Changes to an antibody Fv modelled against a Shinella phage tail assembly protein

The target, a phage tail assembly protein from Shinella (residues unprefixed): MTTISLSKPISNGAKTVSSLTWRTIKLGDYPVILTACSSLAQGQLGAFSEDLLNLLAHFSGLPRSAVDEIDEVDGQPVLDSLADHLAAHMAKLKN

The starting Fv (heavy chain H: and light chain L:, each numbered sequentially): VH: EVQLEESGGGLVTPGGSLRLSCAASGYNFGQYSMSWVRQTPEKRLEWVAFISTGSESISYPDTVKGRFTISRDDAKNTLYLQMSSLQSEDTAMYYCTRMGWFDPGYWGRGTTLTVSS VL: QAVVTQESALTTSPGETVTLTCRSSTGAITGANFVNWVQEKPDHLFTGLIGATTNRGAGVPVRFSGSLIGGKAALTITGAQTEDEAIYFCALRREFHLVFGGGTKLTVL

Here is the predicted structure of the unmutated complex.
Amino acid sequence: MTTISLSKPISNGAKTVSSLTWRTIKLGDYPVILTACSSLAQGQLGAFSEDLLNLLAHFSGLPRSAVDEIDEVDGQPVLDSLADHLAAHMAKLKN
Amino acid sequence: EVQLEESGGGLVTPGGSLRLSCAASGYNFGQYSMSWVRQTPEKRLEWVAFISTGSESISYPDTVKGRFTISRDDAKNTLYLQMSSLQSEDTAMYYCTRMGWFDPGYWGRGTTLTVSS
Amino acid sequence: QAVVTQESALTTSPGETVTLTCRSSTGAITGANFVNWVQEKPDHLFTGLIGATTNRGAGVPVRFSGSLIGGKAALTITGAQTEDEAIYFCALRREFHLVFGGGTKLTVL
């Protein structure tokens, strides 16, 4: 289970969130994954940016309003960590 | 300022072993995936190892799988590459990299490995 | 598996726009390849310029841009400068595997 720390914690309601842990990938997750992959493959930057944030909310378990508060300094490591998590799942399917 | 500094390169005979180290500073090392990339004498770049945050995913190309082992010590901000069963085609400059899906990448200065009889 | 091909050399002049390309033997390059562009200057100085095909790195001059053109990845330098003389590598990603092109030597005269 992959966890990534936030150098600038965020709020989810009354709770302070200082790290994200990615949910295990299940069959029901494929629609949100495929949506983001499609936007990326088609080069639709606006749609892909929105799809990435929805993907992040989905796998972190946070509401989109909390995800929207992630500081820019954390954006790159958070997105890379999520992509690593998804890639590890895809690699297992090929083996 | 992100800094990566490789060490441990040298001259090894075929079949030998060597461990490379990479000291990282200027960023939160434990929160980033790391890779080793080598540049051959012919100036071609080849990826040779990947390790994710927390060492949860590790990957190698077939050319080094079973011979090379990547590891990290996040408390020491250090990345390692243990190489065994070295062959002449492993001769290269080895670079420690922080390069990700969205990360354009930071590279060290490299350390040279020569495998020669 | 995949062979990634780049121009071996290109020459440009200061102030000109130049485009370097990156092609895959396995088919069209898409955003799903998360293309990296890397600059090598003398004495093994490597700088990551572009990640995820279009994402310029921090501190990278805005004259560098990444794109997809006709099934190829492209690095465009708008208004090339003499310090841009270097070797440029592209890299294609699939999961954790990374495949580099052969590099393009850019001369600026």

All structures and binding effects described here were computed from models of the complex, not measured.

The first variant was H:F50→G + L:G31→L + L:F34→N. H:F50 had grazed D84, L:G31 had lain at the edge of L40 and A41, and L:F34 had rested on L40. The predicted effect was strongly negative, and no reliable complex emerged. Losing two aromatic rings may have removed support from the binding surface.

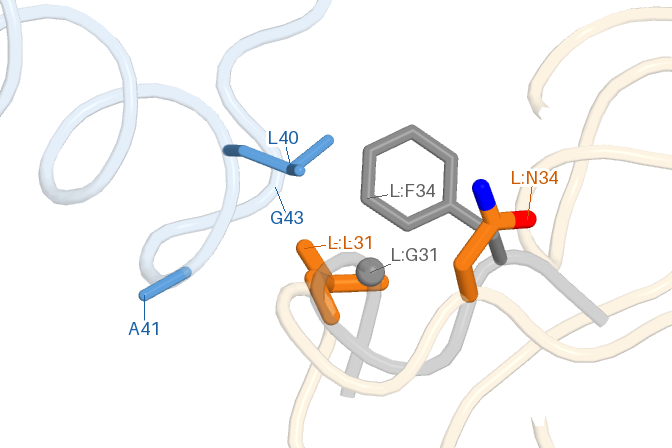
L:G31→L + L:F34→N near L40, A41 and G43, with old side chains gray, new ones orange and target residues blue. Here and below, any dashes link polar atoms that lie close in one sampled model; the text follows the consensus of the predictions, so the two can differ.

H:D103→E lengthened an acid that touched Q76 and sat near the similarly charged D80. The modelled interface improved, and this became the template. The glutamate remained near D80, so charge relief was no clear explanation. H:F102 lost its D80 contacts while H:Q31 gained P77 and a hydrogen bond to D74, suggesting a favorable shift in seating.

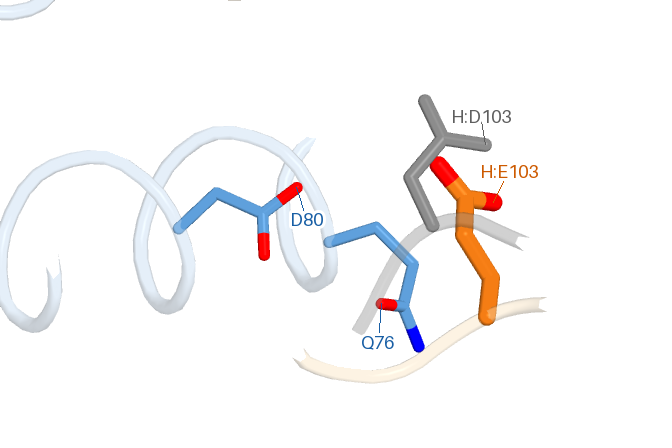
H:D103→E beside Q76 and D80.

L:N55→T replaced an asparagine hydrogen-bonded to the backbone of L45. The change was predicted to be tolerated, without benefit, and was not kept. Threonine made no lasting contact, so that bond probably mattered little.

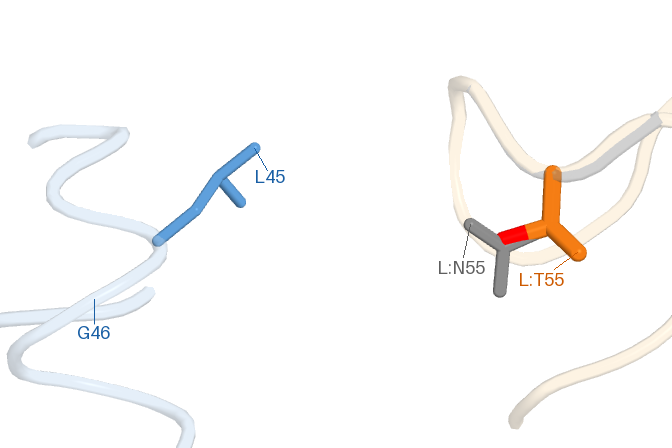
L:N55→T beside L45 and G46.

Next came H:T53→V + H:E56→D + L:F96→L. The threonine had skimmed T3 and I4, the glutamate had hydrogen-bonded to T2, and the phenylalanine had covered D84, A87 and A88. The set was predicted to be advantageous and became the template. H:V53 settled against I4, H:D56 touched T2 without the hydrogen bonds, L:L96 kept all three partners, and H:F50 closed onto D84. A better nonpolar match to I4 was plausible, although no change was isolated.

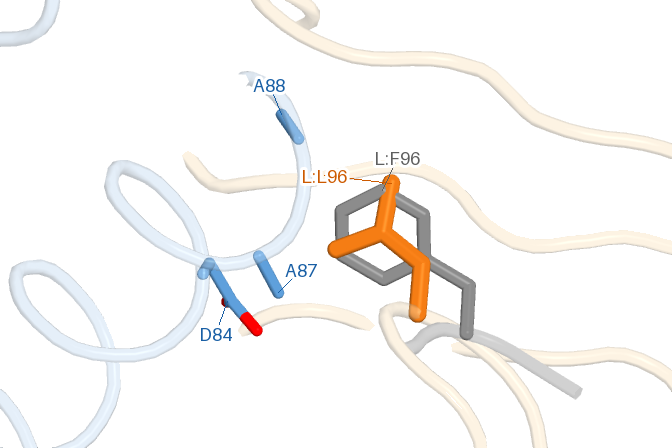
L:F96→L against D84, A87 and A88.

In H:S52→K + H:D56→L + H:F102→N + L:E95→D, only the serine had lacked a partner. H:D56 had touched T2, H:F102 had nestled among F48, L52 and L79, and L:E95 had met A91 and formed a salt bridge with K94. By the model, this variant was far less likely to bind, and its placement was uncertain. Putting polar asparagine into a hydrophobic patch was one likely cost.

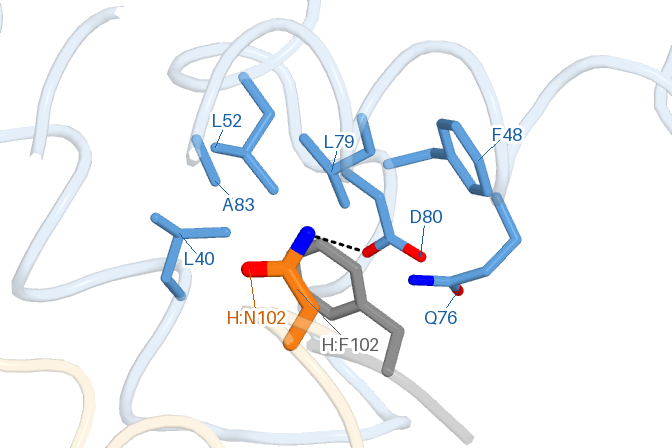
H:F102→N with F48, L52, L79 and neighboring target residues.

H:Y32→I + H:E103→F + L:L96→I altered residues lying against P77, Q76 and the D84/A87/A88 patch, respectively. The modelled interface deteriorated sharply. The first two contacts survived, but L:I96 reached only A87, and H:Q31 lost D74 and P77. Isoleucine branches closer to the backbone than leucine and may have fitted this helix face poorly.

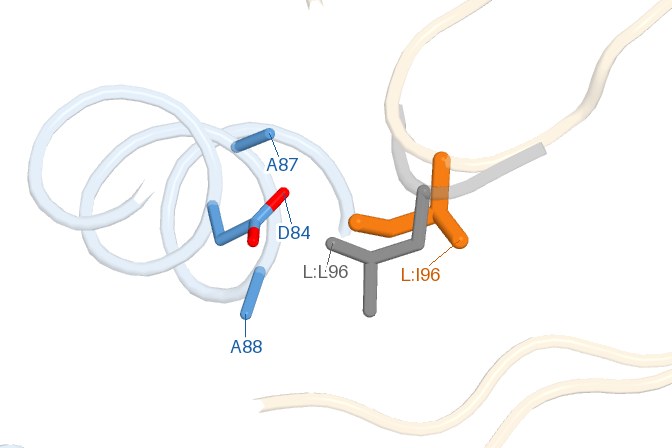
L:L96→I beside D84, A87 and A88.

The next variant combined H:Q31→R + H:V53→I + L:E95→G + L:L96→F. The glutamine had hydrogen-bonded to D74 and the S5 backbone, the valine had touched I4, and the light-chain pair had lined the helix from D84 to K94. The predicted effect was negative. H:R31 formed a salt bridge with D74 but gave up the S5 bond, H:I53 moved to S81, and L:F96 kept the leucine's partners. Glycine left A91 and K94 unattended, and together the losses may have outweighed the new charge pair.

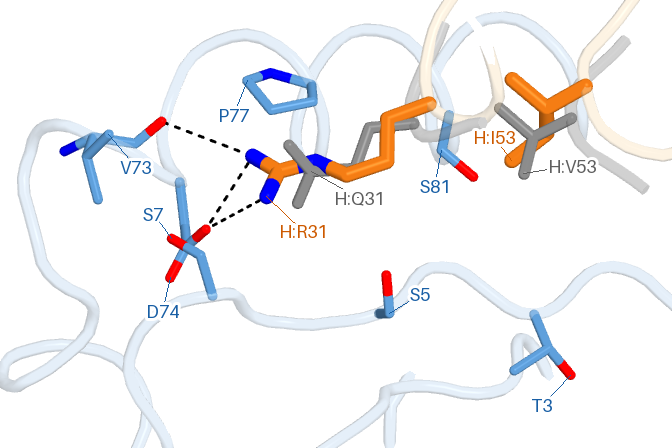
H:Q31→R + H:V53→I near S5, D74, P77 and S81.

H:Y32→F + H:F50→D + H:D56→A + H:S57→H changed residues touching P77, D84, T2 and, faintly, A88. The combination was predicted to be damaging. H:F32 and H:A56 retained their partners, and H:H57 bonded to T2 while lying against D84, H85 and A88. H:D50 made no stable contact, however, and exchanging a ring for an acid near D84 may have cost more than histidine added.

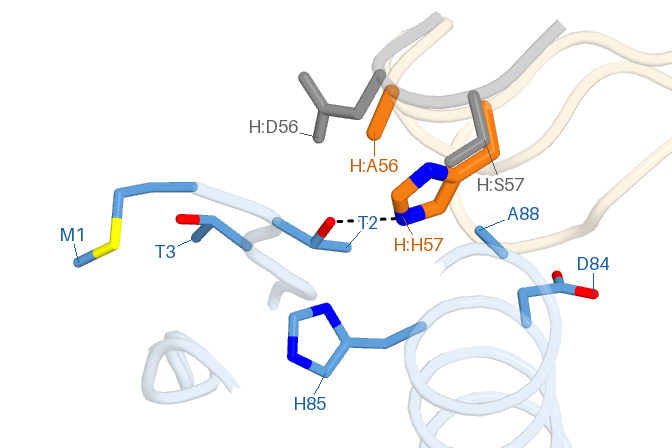
H:S57→H + H:D56→A near T2, D84, H85 and A88.

L:L96→Y alone replaced the leucine on D84, A87 and A88. The modelled interface deteriorated. Tyrosine kept those partners and added hydrogen bonds to the D84 and A88 backbones, but packing was lost between H:F50 and D84 and between L:E95 and K94. The larger side chain probably disturbed its neighbors.

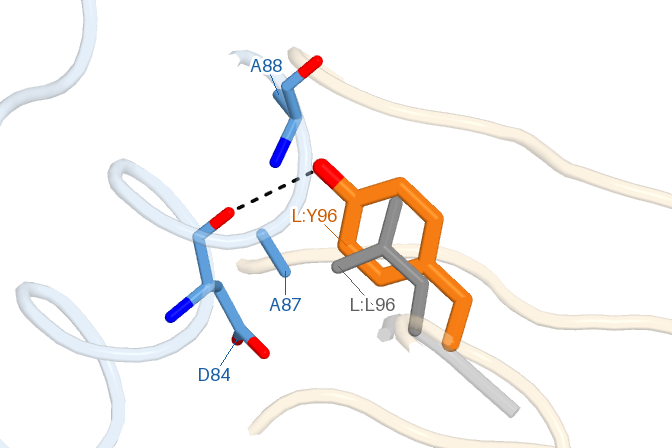
L:L96→Y against D84, A87 and A88.

H:S33→H + H:G100→R + L:G31→I enlarged three small residues. The serine had hydrogen-bonded to D84, H:G100 had brushed D80, and L:G31 had bordered L40 and A41. The predicted effect was severely negative, with no dependable binding arrangement. Crowding near D80 and D84 was a reasonable suspicion.

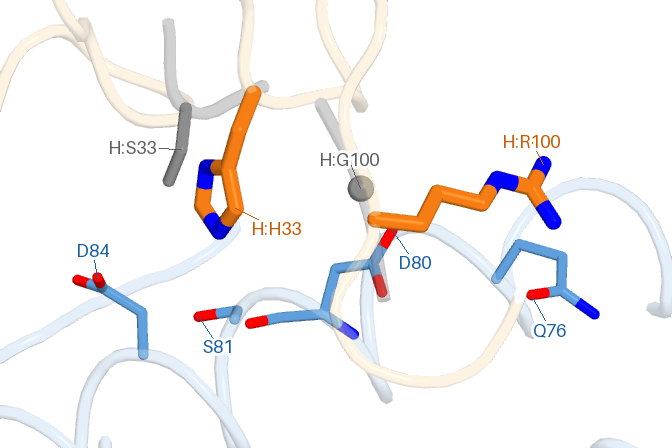
H:G100→R + H:S33→H near Q76, D80, S81 and D84.

With H:F50→R + H:S52→N + H:V53→I, the residues replaced were the ring on D84, an unengaged serine and the valine on I4. The model made this variant less likely to bind. H:R50 formed a salt bridge with D84, H:N52 also touched D84, and H:I53 spanned T2 and I4. The price may have been paid elsewhere, since H:Q31 lost I4 and D74, and L:L96 lost D84.

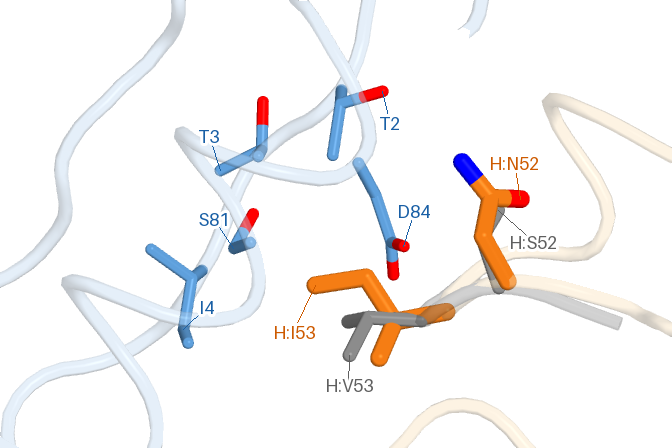
H:V53→I + H:S52→N near T2, I4, S81 and D84.

H:N28→R + H:Y32→E + H:S33→A + H:D56→P followed. In that order, the old residues had grazed S7, rested on P77, bonded to D84 and touched T2. The changes were predicted to be highly damaging. H:R28 gained a hydrogen bond to S7, but the other three interactions were lost, and H:E32 brought negative charge close to D80. Repulsion and the missing serine hydroxyl could both have contributed.

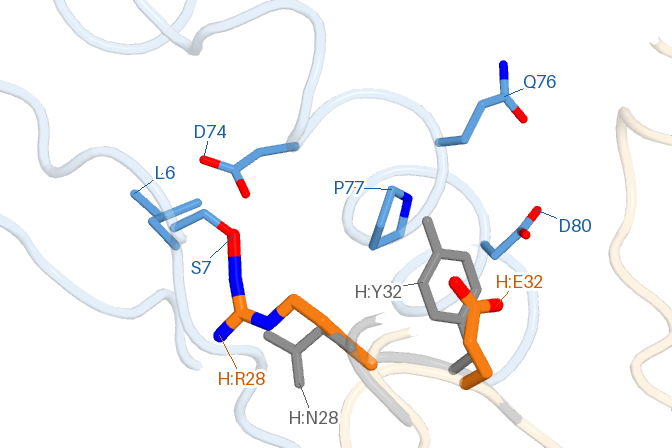
H:N28→R + H:Y32→E near S7, P77 and D80.

H:Y32→M + H:D56→E + L:L96→N exchanged the side chains on P77, T2 and the D84/A87/A88 patch. A large deterioration of the modelled interface followed. Methionine found no regular partner, glutamate only skimmed M1 and K92, and asparagine scarcely reached A87. H:Q31 also lost D74 and P77, suggesting a loosening across several loops.

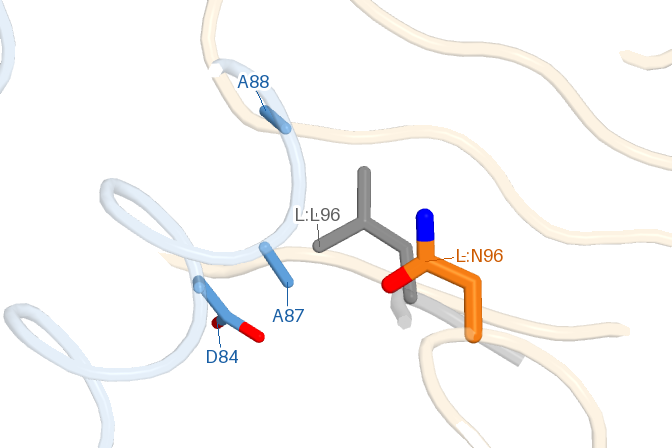
L:L96→N beside D84, A87 and A88.

In H:Y32→N + H:F50→L + H:S52→A + L:T30→I, the rings had contacted P77 and D84, the serine had been free, and the threonine had touched A41. The predicted effect was strongly negative. H:N32 bonded to Q76 and H:A52 reached D84, while H:L50 and L:I30 held no contact. The small additions apparently could not replace the lost packing.

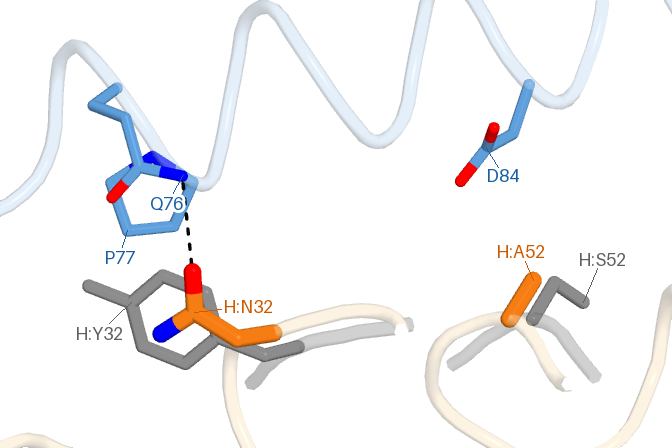
H:Y32→N + H:S52→A near Q76, P77 and D84.

H:S33→Y + H:F102→S + H:E103→Q + L:G31→L replaced the serine bonded to D84, the ring among F48, L52 and L79, the acid by Q76 and D80, and the glycine near L40 and A41. Binding became much less likely by the model, which could not place the antibody with confidence. Excess bulk at D84 or an emptied hydrophobic patch could have been responsible.

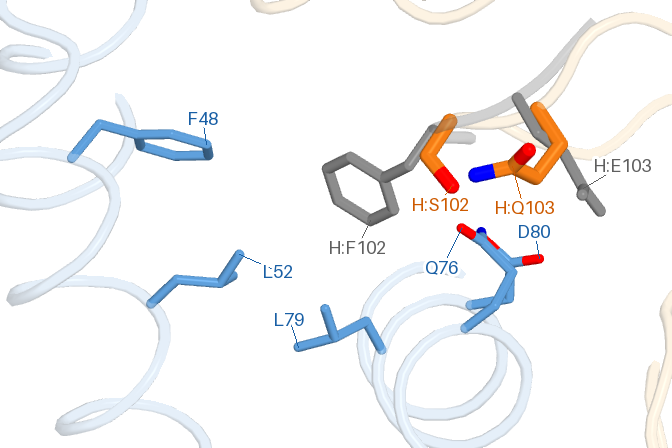
H:F102→S + H:E103→Q laid onto the template's pose, near F48, L52, Q76, L79 and D80.

H:S57→Y enlarged a serine that had only just reached A88. The predicted effect was neutral, and the template stayed. Tyrosine hydrogen-bonded to T2 and H85 and lay against D84, H85 and A88. These added contacts did not explain the absence of a gain.

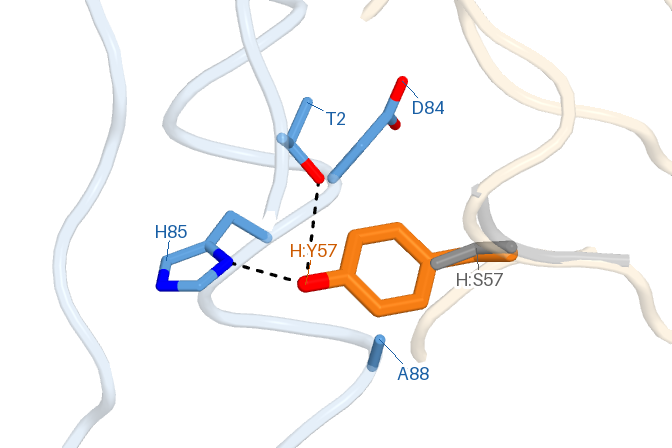
H:S57→Y among T2, D84, H85 and A88.

H:S57→Y + L:G31→R + L:A32→L + L:E95→L joined that change near A88 to three in the light chain. The glycine had skirted L40 and A41, the alanine had touched A41, and the glutamate had met A91 and paired with K94. The modelled interface improved, and all four changes were kept. H:Y57 again bonded to T2 and H85, L:R31 lay along L40 and L45, L:L32 covered C37, L40 and A41, and L:L95 traded the salt bridge for packing against A87, M90 and A91. Some contacts lapsed, including that of H:F102 with L52. Because tyrosine alone had been neutral, the broader nonpolar contact of the light chain probably supplied the gain, perhaps in concert with it.

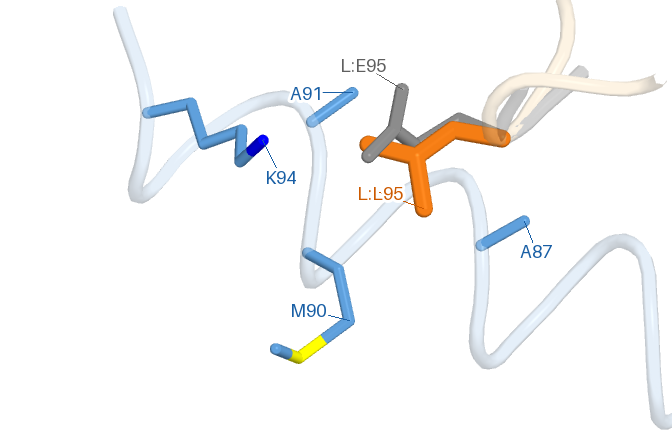
L:E95→L beside A87, M90, A91 and K94.

This variant was the best overall, with a confidently predicted interface far improved over the start. It carried H:T53→V + H:E56→D + H:S57→Y + H:D103→E + L:G31→R + L:A32→L + L:E95→L + L:F96→L.

Its sequence was: VH: EVQLEESGGGLVTPGGSLRLSCAASGYNFGQYSMSWVRQTPEKRLEWVAFISVGSDYISYPDTVKGRFTISRDDAKNTLYLQMSSLQSEDTAMYYCTRMGWFEPGYWGRGTTLTVSS VL: QAVVTQESALTTSPGETVTLTCRSSTGAITRLNFVNWVQEKPDHLFTGLIGATTNRGAGVPVRFSGSLIGGKAALTITGAQTEDEAIYFCALRRLLHLVFGGGTKLTVL

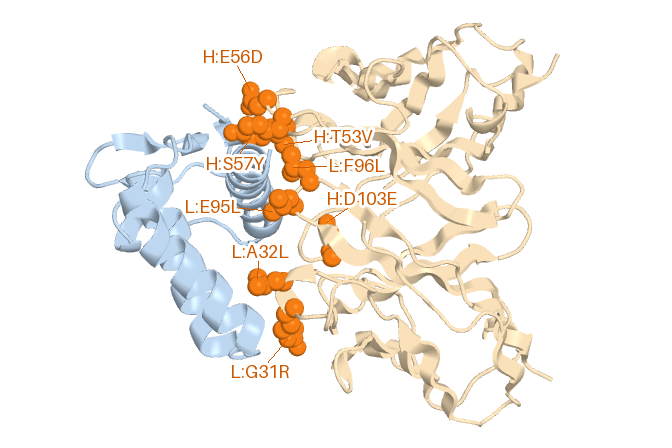
The whole final complex, with the target pale blue, the binder pale orange and side chains that differ from the start as orange spheres.

The predictions favored a binder that met the target's acids with neutral hydrogen-bonding groups and surrounded them with nonpolar packing. At the center, the never-varied H:W101 bonded to D84 and, through its backbone, to D80, while small H:S33 bonded to D84 and H:Q31 linked D74 with the S5 backbone. Aromatic rings at H:Y32, H:F50 and H:F102 covered P77, D84 and the F48/L79 patch. Around them, the favored side chains were valine at H:53 against I4, leucines at L:32, L:95 and L:96 against the helices, and a long arginine at L:31 beside L:F34 on L40. Glutamate was preferred to aspartate at H:103, and H:57 had room for tyrosine.

The predictions went against variants that removed those aromatic rings, enlarged H:S33 or H:G100, introduced further acids near D80 or D84, or replaced L:L96. Most of that evidence came from combined changes, so individual blame remained uncertain. New salt bridges and hydrogen bonds brought no predicted advantage in several variants that disturbed existing packing.